Client: The target is a metallophosphoesterase family protein from Thomasclavelia saccharogumia.

Target sequence: MKKIVIISDTHDVLRDEVIKELNTCDLIFHAGDFVKEEIYQQLQKIAPIIAVKGNNDKFDLPEELNCEIAGHKFYLTHQKKNVQNVDFYIFGHSHRYLEQKIDNTYYLNPGSCGRRRFSLPLTYMILYIDKNNYYVVRREIKR

Starting nanobody: EVQLVESGGGLVQAGGSLRLSCVASGITLISPQIAWYRQPPGNERDWVATINDFATAYADSVKGRFTVSRDNAKNTLYLQMNSLEPEDTATYYCWDMSEMIWGQGTLVTVSS

Folding the sequences together gives this model.
Amino acid sequence: MKKIVIISDTHDVLRDEVIKELNTCDLIFHAGDFVKEEIYQQLQKIAPIIAVKGNNDKFDLPEELNCEIAGHKFYLTHQKKNVQNVDFYIFGHSHRYLEQKIDNTYYLNPGSCGRRRFSLPLTYMILYIDKNNYYVVRREIKR
Amino acid sequence: EVQLVESGGGLVQAGGSLRLSCVASGITLISPQIAWYRQPPGNERDWVATINDFATAYADSVKGRFTVSRDNAKNTLYLQMNSLEPEDTATYYCWDMSEMIWGQGTLVTVSS
């Protein structure tokens, strides 16, 4: 199976725990809010990355993406929009971890692995996937 | 079986040009994102350029000298490298998003 690490809302922070996880992944998904382009550039050096623009990003990224990976349809956006008929709907913004399957679509928000907001946990997500199977793992950074 | 095969590497003098190709074989998919990476001798792999449906992007070290393009009908990614410097010496790899695979690499050596 391929290992996709899904992160979001890093807000100019890239923690050592996340870097260690990314060093073994096949692909990074980032659902937006890097704040600093240097974070995006740093992630590009670690692994291949697919990213969308968050509301606090000033450098060039697409606002949304549709793609097919390992035969599965993905939609990636920062804030949820009205998009249907995908296998995985990946988003961020709220800093709240979410895994929810509705009909045939798996809605995934990795939460934030960057700056702590209020009492929300620092989280990220690992999607293990191949053509026939997938599963999701929640990771929490204890701080 | 899907494979990526890079070609076009070789020995070139500083200031020269090379064009690299990355051809996908056994592919039934056109990837929405493909990238070039390079690994200098004894160093970590570095990002060079990305092309997707939205835009092209380049590492600062190659901006203005390198141009990425693709021919989707041929499942081929190109890297045009101009004004080559000895620091561009590396093994160049392509990476495909749809299959999350790397090519085998092609060596570029830039002599002073």

Consultant: All structures and binding effects discussed here come from computation, not measurement.

Client: Does predicted binding get worse or better with F54H+S98H+I101K, numbering sequentially along each chain?

Consultant: Most likely neither. In the binder's CDR2, H54 keeps F54's contact with target P62 and adds contact with L61, including a hydrogen bond to its backbone. In CDR3, H98 retains the backbone bond with target A70 and rests against E68, while K101 loses I101's faint touch on K2. Binder M100 also loses its hydrogen bond to K2, so gains and losses may cancel. The starting design remains the current lead.

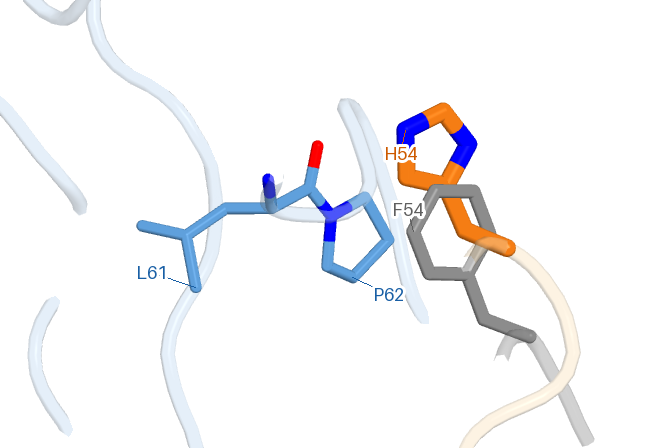
F54H beside target L61 and P62, with the old side chain gray, the new one orange and target residues blue. In every panel, a dashed line is a polar contact in that particular model; the text follows the consensus of the predictions, so the two can differ.

Client: Is the S98A+E99Q mutant expected to keep, gain or lose binding?

Consultant: Likely to lose it. Binder S98 bonds backbone to backbone with target A70, and its CDR3 neighbour E99 only grazes K2. The mutant cannot be placed reliably on the target, so there are no new contacts to compare, and neither swap can be singled out. Both are dropped.

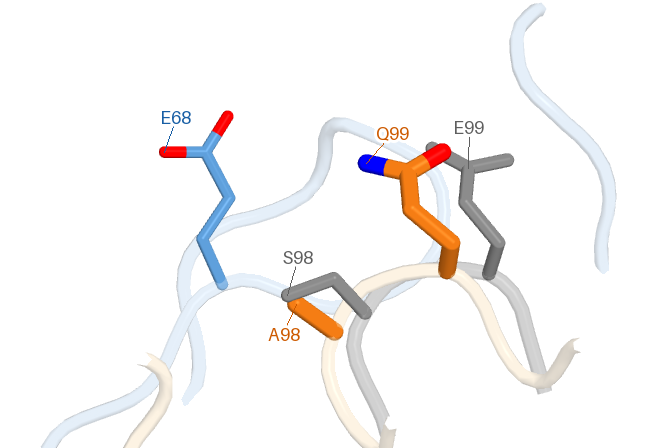
S98A+E99Q near target E68.

Client: What does S98L+M100L do to affinity?

Consultant: It is predicted to raise it. L98 keeps the backbone bond with target A70. L100, like the methionine, bonds to target K2 through its backbone and nestles among K2, I4, L27 and I69, a largely greasy patch of strand residues that suits either side chain. The visible gain is elsewhere: binder framework Y37 now touches target A47 and hydrogen-bonds to the backbones of Q44 and A47, although binder P32 and F54 lose their contacts. The pair may seat the nanobody differently. This becomes the current lead.

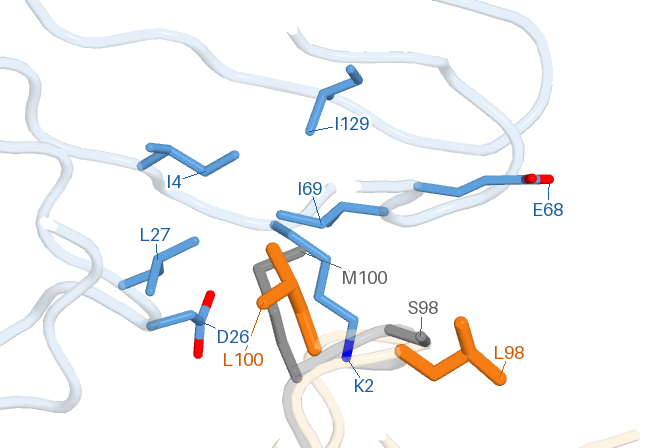
S98L+M100L with target K2, I4, L27, E68 and I69 among the surrounding residues.

Client: How's binding affected by W95N+M97L+L100M?

Consultant: Very negatively, in the prediction, and no dependable binding pose remains. In the lead's CDR3, W95 covers target L27 and P48 and bonds to the D26 backbone, M97 lies against I50 and C67, and L100 fills its greasy patch. Methionine already served at 100, so I suspect the other swaps, especially trading a broad tryptophan ring for a small polar asparagine. The lead stands.

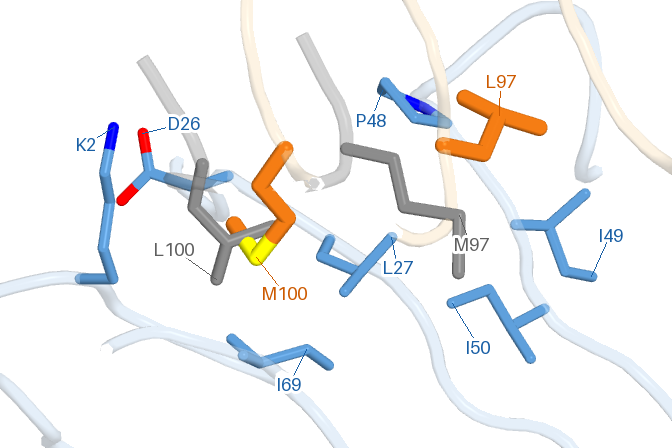
M97L+L100M with target residues including K2, L27, I50 and I69.

Client: Does F54S make this a weaker binder?

Consultant: Not weaker; stronger, by prediction. In the current lead, this CDR2 position has no lasting contact with the target, and serine makes none either. Replacing an unused greasy ring with a small polar group may suit an exposed loop, but the contacts don't explain the gain. F54S is carried forward.

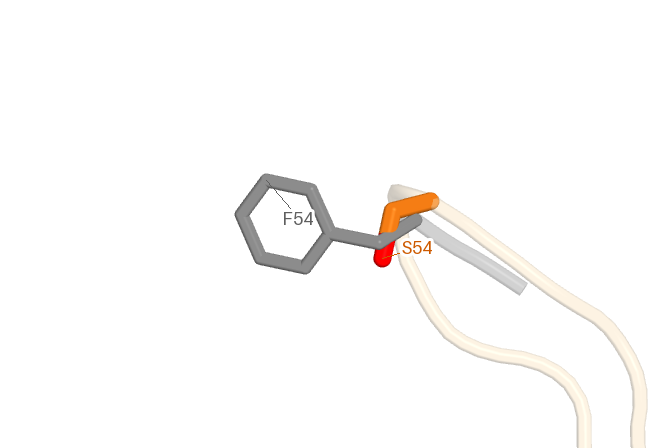
F54S, with no target residue close enough to be drawn.

Client: Is binding worse or better with Q33F?

Consultant: Much worse, most likely. Binder Q33, in CDR1, only brushes target I49, and with phenylalanine there the complex no longer takes a trustworthy shape. So light a contact seems little to lose, which suggests the bulky ring lacks room in this lead. Q33 stays.

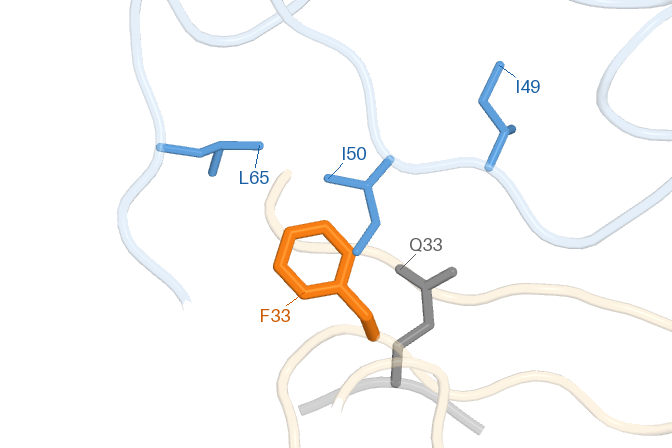
Q33F beside target I49, I50 and L65.

Client: Should W95T+L98E+L100R keep, gain or lose binding?

Consultant: It is likely to lose a great deal, and its position on the target becomes uncertain. Threonine cannot cover target L27 and P48 as W95 does. Arginine brings a charge to where L100 meets I4, L27 and I69, and glutamate at 98, the position bonded to A70, would sit near the target's acidic E68. Any of these could contribute, and none is kept.

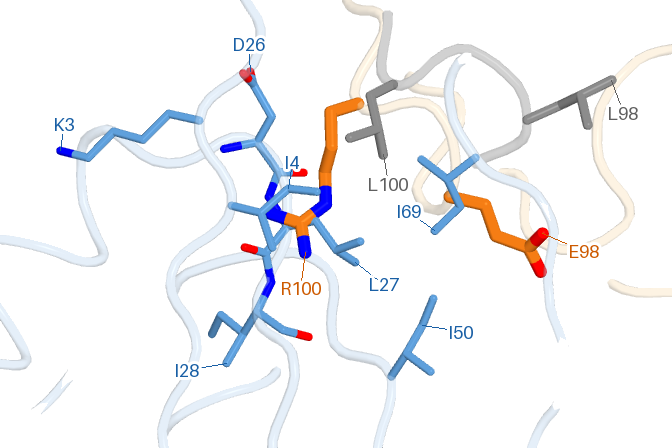
L98E+L100R laid onto the earlier design's pose, near target residues including I4, L27 and I69.

Client: What happens to affinity with T28P+I34N+A57T?

Consultant: The modelled affinity rises. Binder positions 28 and 34, in CDR1, have no steady partner on the target before or after. In CDR2, T57 just reaches the target's helix residue Q44, which alanine did not. That hardly explains the gain; a change in loop shape is possible, but no single swap can take credit. All three join the current lead.

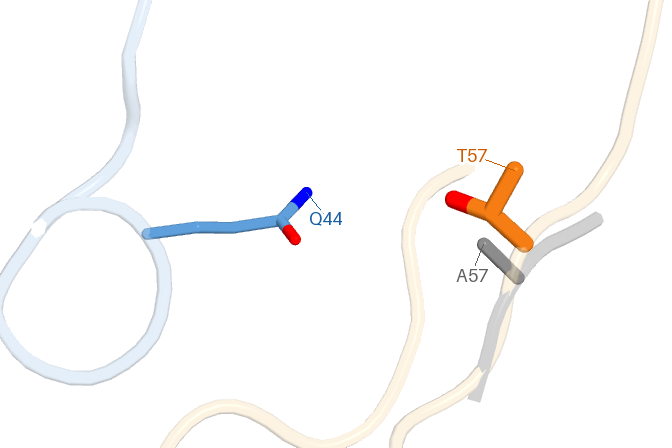
A57T beside target Q44.

Client: How does binding respond to S31N+Q33F+M97S?

Consultant: It hardly does, as computed. Binder N31 gains a glancing contact with target N66, and F33 now settles against I50 and L65. S97 only skims I50, E68 and I69, where methionine pressed on I50, C67 and I69. Binder L98 and L100 pick up target E68 and D26, but framework R45 loses its hydrogen bonds to the C25 and I46 backbones, and Y37 loosens from A47. The ring may be making up for the missing methionine. The lead is unchanged.

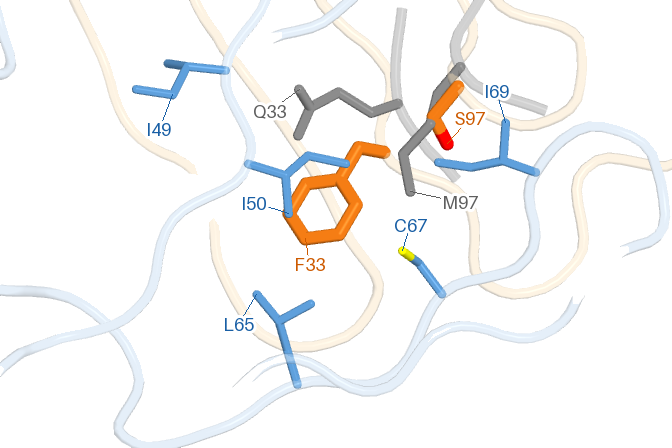
Q33F+M97S with target I49, I50, L65, C67 and I69.

Client: Is I30K+A55D a weaker binder?

Consultant: No, it is predicted to be stronger. Binder position 30 in CDR1 and position 55 in CDR2 make no persistent target contact, before or after. Charged side chains generally suit exposure to water, but the contacts offer no explanation here. The mutant becomes the current lead.

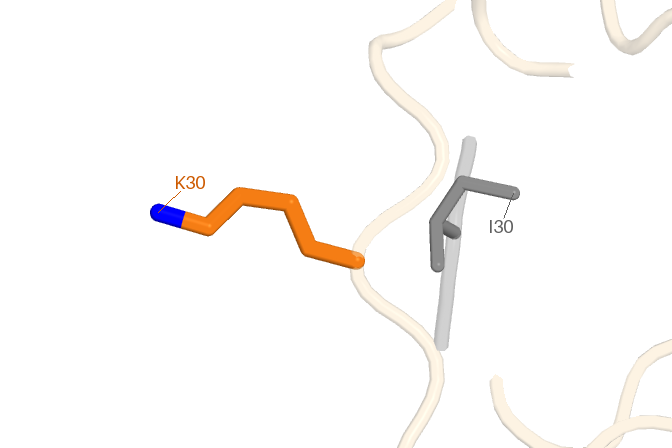
I30K, with no target residue near enough to show.

Client: Does binding get worse or better with D53L+M97S+L98A?

Consultant: Far worse, most likely. Binder position 53, in CDR2, stays out of contact, and A98 preserves the backbone bond with target A70. S97, however, gives up methionine's firm contact with I50, C67 and I69, only grazing the isoleucines. Binder Y37 also lets go of A47, and R45 loses its bond to C25. Shrinking adjacent CDR3 side chains plausibly loosens the interface, though D53L may share the blame. The lead stands.

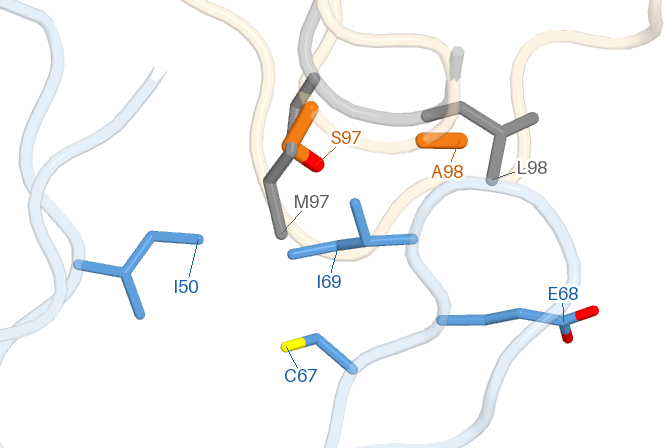
M97S+L98A with target I50, C67, E68 and I69.

Client: Is N52H+M97S expected to keep, gain or lose binding?

Consultant: Likely to lose it. In CDR2, H52 reaches target L65, where asparagine had no partner, and binder P32 meets C67. But S97 again only skims the surface methionine covered, and binder Y37 loses its bonds to the Q44 and A47 backbones. The new contacts apparently do not compensate, and the mutant is set aside.

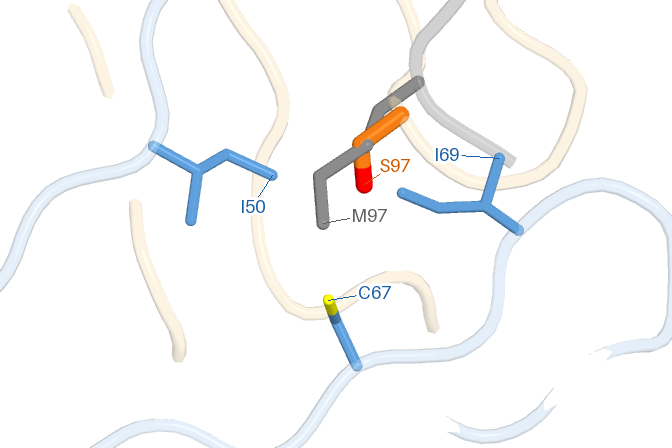
M97S near target I50, C67 and I69.

Client: What does M97S alone do to affinity?

Consultant: It reduces the predicted affinity. Serine seems too short and polar to cover target I50, C67 and I69 as methionine does. Binder P32 gains C67, but the framework slips: Y37 loosens from target A47, R45 loses its bond to C25, and W47 loses a backbone bond with K45. This isolates a cost for the swap, and the lead keeps M97.

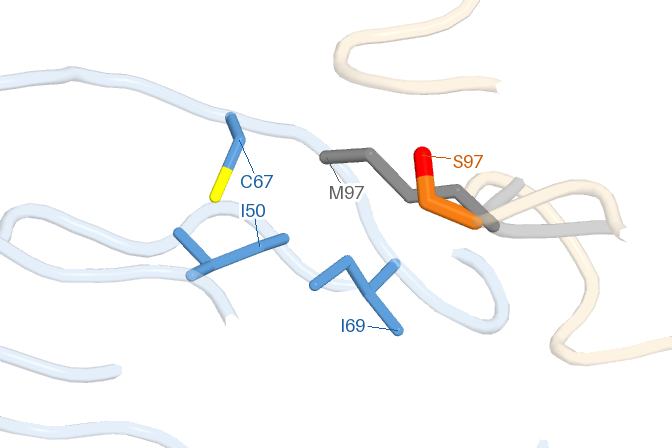
M97S facing target I50, C67 and I69.

Client: How's binding affected by P32N+Q33F+M97S?

Consultant: Positively, according to the prediction. Binder position 32, in CDR1, has no regular target contact as proline or asparagine. F33 lies against target I50, where glutamine only brushed I49, while S97 skims I50, E68 and I69. The same framework contacts go as with M97S alone.

Q33F and M97S each hurt separately, though in different leads. Since both F33 and M97 reach I50, I infer that serine makes room for the ring, which replaces some lost nonpolar contact. The pair only broke even alongside S31N, so P32N or the intervening swaps may matter too. This becomes the current lead.

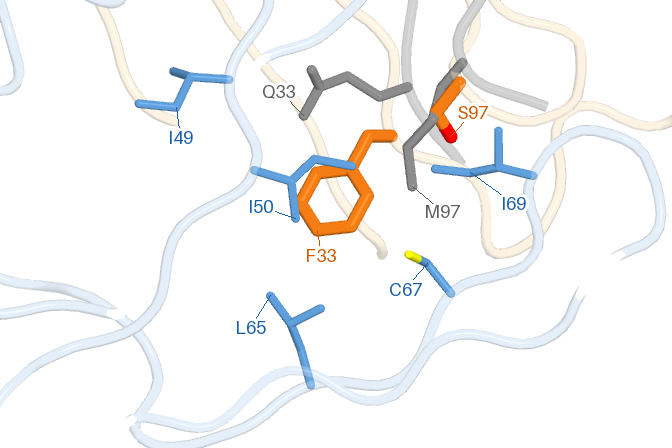
Q33F+M97S beside target I49, I50, L65, C67 and I69.

Client: Does T50I+I101D make it a weaker binder?

Consultant: Yes, weaker in the prediction. Binder position 50, in CDR2, exchanges a faint touch on target Q44 for one on I49, and D101 grazes K2 just as isoleucine did. Binder F33 gains C67, but R45 loses its hydrogen bond to the I46 backbone. That loss may matter, though the contacts don't show which swap is responsible. Neither is kept.

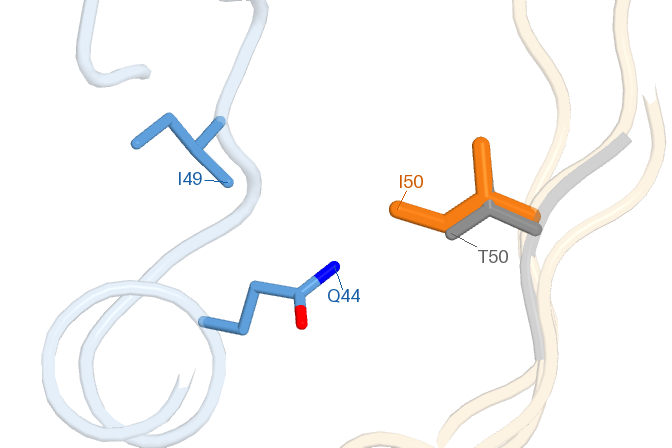
T50I near target Q44 and I49.

Client: Which design comes out best overall?

Consultant: The current lead, with a confidently modelled interface and far better predicted binding than the start. It carries T28P+I30K+P32N+Q33F+I34N+F54S+A55D+A57T+M97S+S98L+M100L.

Final sequence: EVQLVESGGGLVQAGGSLRLSCVASGIPLKSNFNAWYRQPPGNERDWVATINDSDTTYADSVKGRFTVSRDNAKNTLYLQMNSLEPEDTATYYCWDSLELIWGQGTLVTVSS

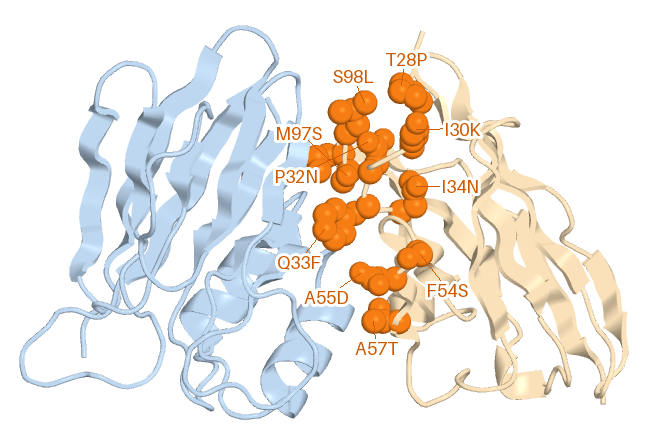
The final complex, with the target pale blue, the binder pale orange and side chains that differ from the start as orange spheres.

Client: So what does this target want from a binder?

Consultant: The predictions favor nonpolar cover for its strand residues, edged by hydrogen bonds to its backbone. Binder position 100 suits leucine or methionine, against target K2, I4, L27 and I69. W95 supplies a broad ring over L27 and P48; both mutants replacing it fared far worse, though each carried other swaps. Position 98 bonds to A70 through its backbone, and leucine is the side chain retained. In the framework, Y37 bonds to the backbones of target Q44 and A47, and R45 to that of I46, while W47 rests on Q44 and W102 on P48. None of those framework residues was varied.

Target I50 appears to want one substantial nonpolar partner, either binder M97 or F33 paired with a small S97. Polar or charged residues are accommodated at the noncontacting binder positions 30, 54 and 55. The predictions argue against combining F33 with M97, shrinking 97 without a replacement contact and, less certainly, putting small polar residues at 95 or charges at 98 and 100.